Minibinder substitutions against a RimI-like acetylase

The target was an Actinomycetes protein annotated as a ribosomal protein S18 acetylase RimI-like enzyme, possibly a single domain of it.

Target sequence: MDADVAIVPMGLGHLRQVLDLGHQVFDTGTKPYTSWSLTSVAEHLDSPDNACWVALDSDRVVGFVLGSMEFELRDDWGYLEWIAVAPDMQGHGIAGRLVEACSAALFARGARRIVTDVESSNTASATLMTRRGFHPAATVTLFVRPNPNDPDAADDAALPPIAPGTKRDLIRRGRLAGDGRGTR

Starting minibinder, 69 residues: MSRFRKRRLSKEEVEEILEVVREMPDDLEGQIIILKMLYNSTDGDELQEEIEEVLEEVEEKYEEEKKRR

The site on the target was largely helical. Leu12, Gly13, Leu15, Arg16, Leu19 and His23 formed one side, and Leu38, Thr39, Ala42, Glu43, Leu45 and Asp46 the other, with Ser37 in an adjoining loop. All structures and binding outcomes here were predicted from models of the complex, not measured.

Each trial altered the template, meaning the best design up to that point, and was compared with it. Substitutions always refer to the binder.

Trial 1. G30T+I34M changed the binder's second helix, where the Gly30 backbone hydrogen-bonded to target Thr39 and Ile34 nestled among target Leu12, Leu15, Leu38 and Ala42. The variant was predicted to bind much more weakly. It could not be placed reliably on the target. Threonine may have crowded a close backbone approach, or flexible methionine may have filled the hydrophobic patch poorly.

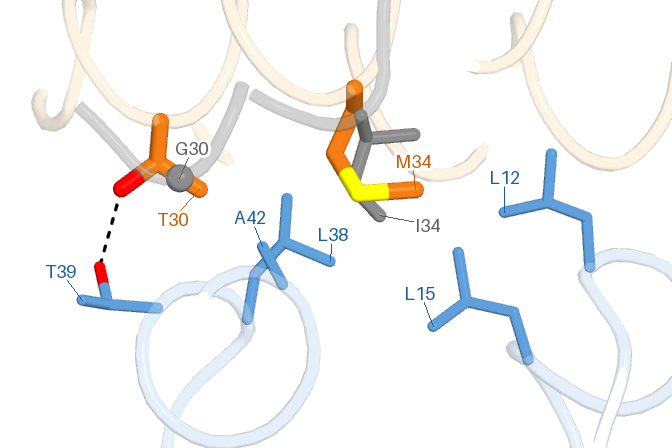
G30T and I34M with target Leu12, Leu15, Leu38, Thr39 and Ala42; in the close-ups, old side chains are gray, new ones orange and target residues blue. These views use one predicted model apiece and draw its polar contacts as dashes; the discussion ignores those that don't recur across predictions.

Trial 2. E23D+L38V shortened binder Glu23, a first-helix salt-bridge partner of target Arg16, and binder Leu38, which grazed target Leu12. Predicted binding was essentially unchanged, and the template stayed. Asp23 kept the bridge and Val38 the light touch, suggesting that neither needed the extra length. Elsewhere, binder Leu9 left target Leu12, and binder Glu16 lost its own bridge to Arg16.

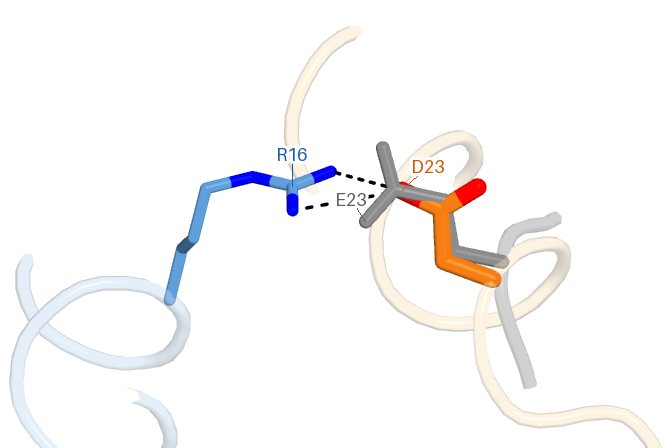
E23D with target Arg16.

Trial 3. L9F+I17K replaced binder Leu9, in a loop, and Ile17, in the first helix, both of which rested against target Leu12. The predicted effect was strongly negative. No dependable binding arrangement emerged. A charged lysine against a leucine was a plausible cause, although it was not tested alone.

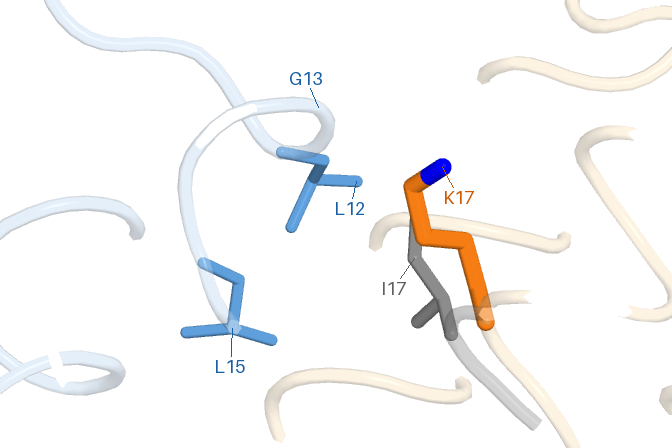
I17K with target Leu12, Gly13 and Leu15.

Trial 4. F4L+I33N altered binder Phe4, a loop residue brushing target Pro9, and Ile33, which lay against target Ala42 and Asp46 from the second helix. The pair was expected to hurt binding badly. Leu4 made no lasting contact and Asn33 only skimmed Ala42, which binder Met37 now reached. The small, polar asparagine probably covered this surface less well than isoleucine.

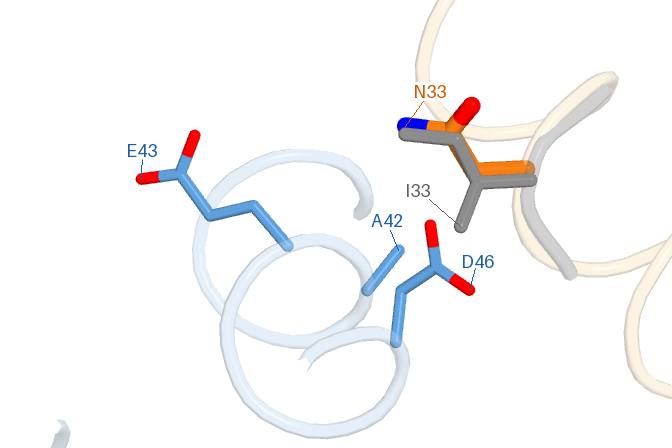
I33N with target Ala42, Glu43 and Asp46.

Trial 5. Q31E+I33V added a charge at binder Gln31, which lightly touched target Leu38, and trimmed Ile33 over target Ala42 and Asp46. Much weaker binding was predicted. Glu31 pressed against Leu38 and Val33 kept isoleucine's partners, but the binder shifted and its Met24 lost target Leu38. Either an acid beside a leucine or the smaller valine could have unsettled the fit.

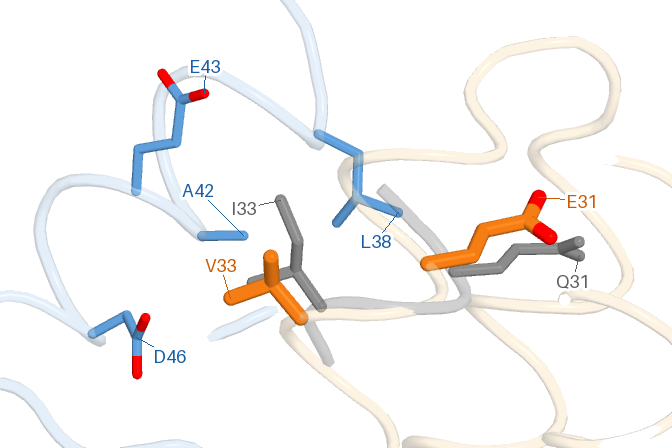
I33V and Q31E with target Leu38, Ala42, Glu43 and Asp46.

Trial 6. I34L+K66R swapped binder Ile34, in the hydrophobic patch, for its isomer, and changed Lys66, a third-helix residue with no stable target contact. This design was predicted to bind more weakly. Arg66 also stayed clear, while Leu34 held target Leu15 and Leu38 but lost Leu12 and Ala42. Binder Met37 picked up Ala42, but binder Val20 and Met24 lost target Leu15 and Leu19, respectively. Isoleucine's branching pattern seemed to matter, beyond its hydrophobicity.

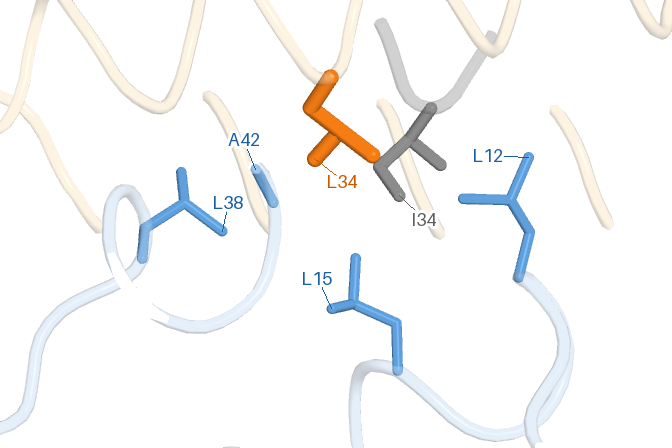
I34L with target Leu12, Leu15, Leu38 and Ala42.

Trial 7. I17Y+E23W put aromatic rings in place of binder Ile17, against target Leu12, and Glu23, paired with target Arg16. The predicted effect was negative and large. The model gave no trustworthy placement, so the cause was uncertain. Tyrosine may have been too bulky, and tryptophan could not supply the lost charge.

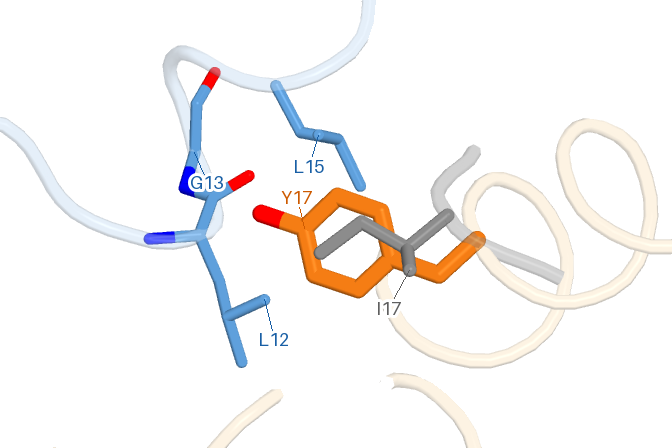
I17Y with target Leu12, Gly13 and Leu15.

Trial 8. L9E+E29K changed binder Leu9, against target Leu12, and Glu29, which leaned on target Thr39 from the second helix and sat near the like charge of target Glu43. The variant was predicted to bind more tightly and became the template. Lys29 kept Thr39 and formed a salt bridge with Glu43. Glu9 only brushed target Leu12, while binder Leu38 settled against it. Turning repulsion into attraction was the likeliest explanation, though the substitutions were not separated.

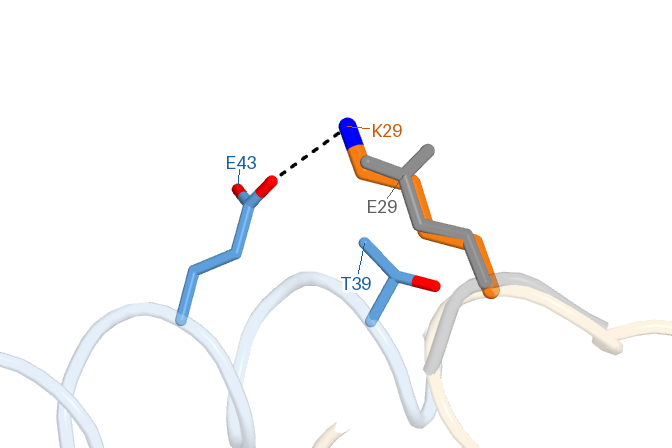
E29K with target Thr39 and Glu43.

Trial 9. I33T+I34F replaced both neighboring binder isoleucines, Ile33 over target Ala42 and Asp46 and Ile34 in the leucine-rich patch. Binding was expected to suffer greatly. The binder found no reliable position. Threonine offered less nonpolar surface, and phenylalanine may have overfilled its space.

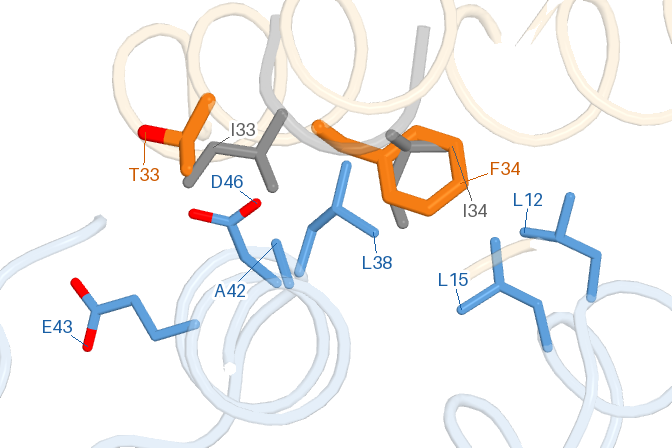
I34F and I33T with target Leu12, Leu15, Leu38, Ala42, Glu43 and Asp46.

Trial 10. E23N+D27S removed the charges of binder Glu23, bridged to target Arg16, and the loop residue Asp27. That aspartate lay against target Leu38 and Thr39, hydrogen-bonding to their backbone and to the Thr39 side chain. The predicted effect was negative. Asn23 had no persistent partner, Ser27 merely rested on Leu38, and binder Met24 lost target Leu19. The missing salt bridge and hydrogen bonds could each have contributed.

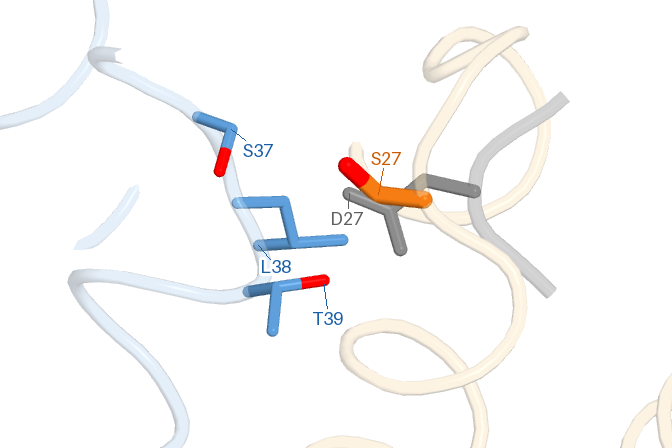
D27S with target Ser37, Leu38 and Thr39.

Trial 11. E23D+M37L shortened binder Glu23, opposite target Arg16, and replaced Met37, which met target Leu12, Leu45 and Asp46 from the second helix. The pair was expected neither to help nor to hurt, and was not kept. Both new residues preserved the old contacts, although binder Glu16 lost its bridge to Arg16. Leucine apparently offered enough of methionine's size and hydrophobicity.

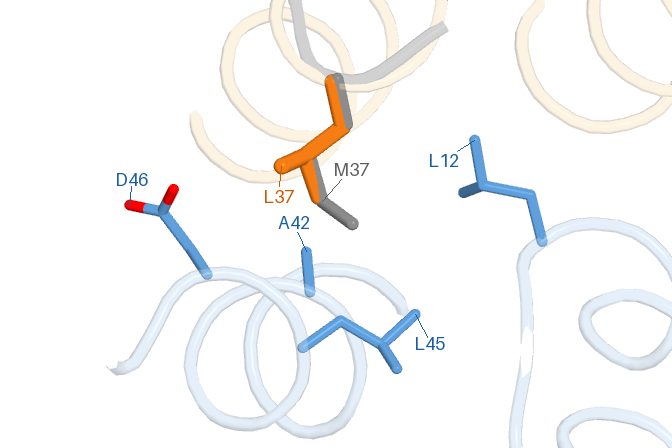
M37L with target Leu12, Ala42, Leu45 and Asp46.

Trial 12. E23Q+Q31L neutralized binder Glu23, the partner of target Arg16, and made a leucine of Gln31, which in this template lay against target Leu38. The design was predicted to bind far more weakly. Gln23 hydrogen-bonded to Arg16, Leu31 stayed on Leu38, and binder Val20 lost target Leu15. The missing charge may have mattered, but these modest contact changes did not explain so large a drop.

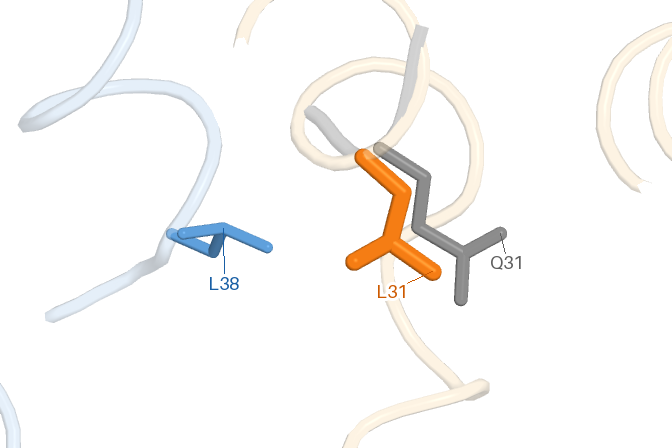
Q31L with target Leu38.

Trial 13. E23W+M37Y enlarged binder Glu23, beside target Arg16, and Met37, on target Leu12, Leu45 and Asp46. The predicted effect was sharply negative. Trp23 found no regular partner, Tyr37 retained only Leu12, and binder Glu16 also let go of Arg16. The rigid rings probably suited neither the charged contact nor the space that methionine had filled.

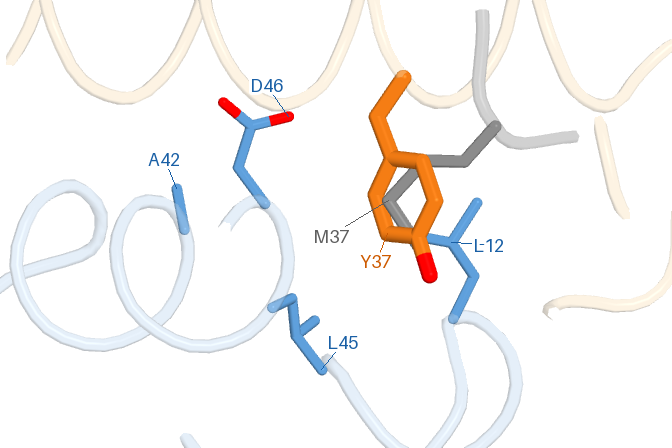
M37Y with target Leu12, Ala42, Leu45 and Asp46.

Trial 14. R5N+M37I changed binder Arg5, a loop residue without a lasting target contact, and Met37, against target Leu12, Leu45 and Asp46. No appreciable change in binding was predicted, so the template stood. Asn5 remained uninvolved and Ile37 kept methionine's partners, suggesting that this position accepted medium-sized aliphatic side chains of different shapes.

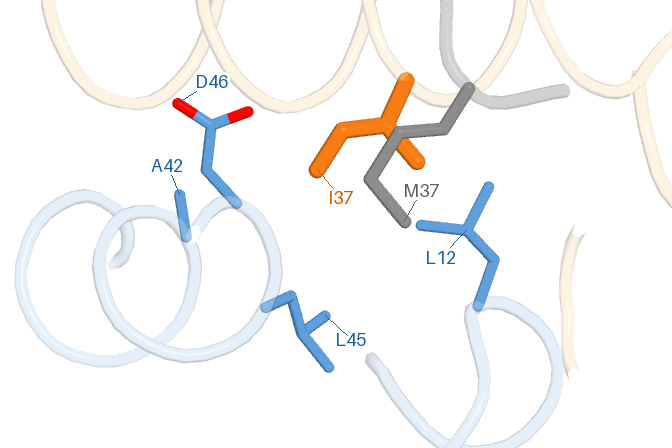
M37I with target Leu12, Ala42, Leu45 and Asp46.

Trial 15. V20T+M37L added a hydroxyl at binder Val20, which touched target Leu15 and Arg16 from the first helix, and again replaced Met37 beside target Leu12, Leu45 and Asp46. The predicted effect was about neutral, and neither substitution was carried forward. Both positions kept their partners. Thr20 also hydrogen-bonded to Arg16, while binder Glu16 lost its bridge there. Threonine's valine-like shape probably preserved the fit.

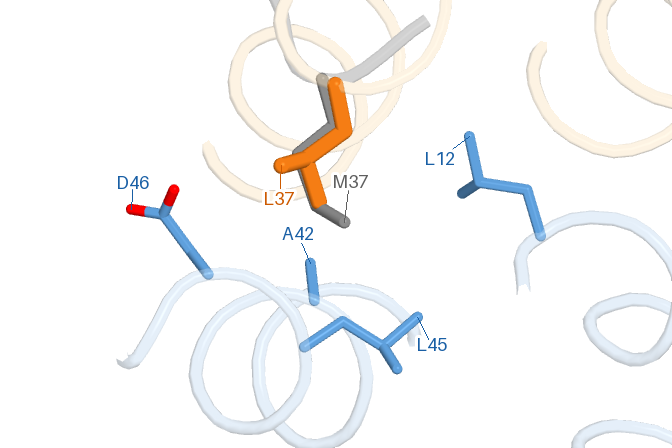
M37L with target Leu12, Ala42, Leu45 and Asp46.

Trial 16. E9F+M24Y introduced rings at two binder loop positions: Glu9, in faint contact with target Leu12, and Met24, against target Leu19 and Leu38. The pair was expected to help binding and became the template. Phe9 restored close contact with Leu12, and Tyr24 kept both leucines while adding a hydrogen bond to target His23. Either could have supplied the gain. The presence of Phe9 here also pointed toward Lys17 as the problem in trial 3.

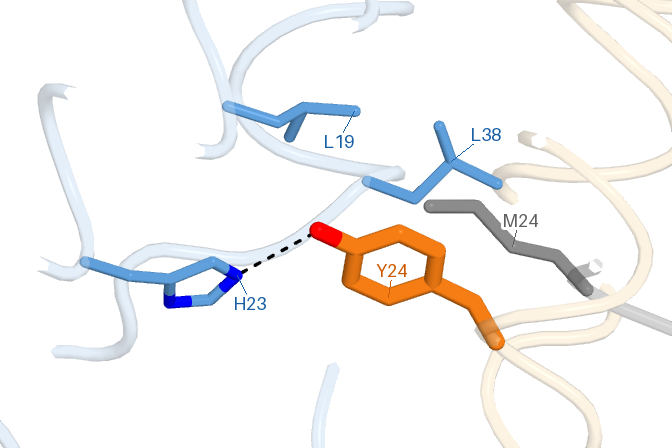
M24Y with target Leu19, His23 and Leu38.

The best design overall came from trial 16 and differed from the start by L9F+M24Y+E29K. It was predicted to bind more tightly than the starting design, with a confidently modeled interface.

Final sequence: MSRFRKRRFSKEEVEEILEVVREYPDDLKGQIIILKMLYNSTDGDELQEEIEEVLEEVEEKYEEEKKRR

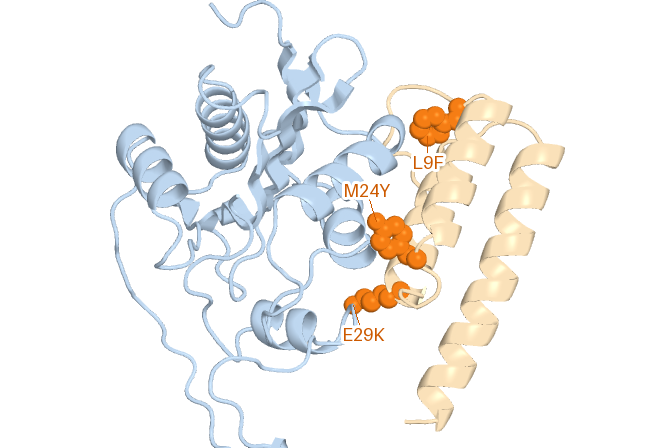
The whole final complex, with the target pale blue, the binder pale orange and the side chains that differ from the start as orange spheres.

Because substitutions came in pairs, preferences at single positions remained inferences. The predictions favored a closely fitted hydrophobic center: isoleucine at binder positions 17, 33 and 34, over target Leu12, Leu15, Leu38 and Ala42. Binder position 37 accepted methionine, leucine or isoleucine, and position 20 valine or threonine. Rings were favored at loop positions 9 and 24, with Tyr24 reaching target His23.

Around that center, the predictions favored complementary charges: glutamate or aspartate at binder position 23 for target Arg16, which binder Glu16 and Glu19 also bridged in the final design, and lysine at position 29 for target Glu43. They also supported keeping binder Asp27 and Gly30 for their hydrogen bonds around target Thr39, and Gln31 beside target Leu38. The changes to avoid, on these predictions, were rings at binder positions 17, 34 and 37, polar or reshaped replacements for the central isoleucines, and removal of the acids at positions 23 and 27.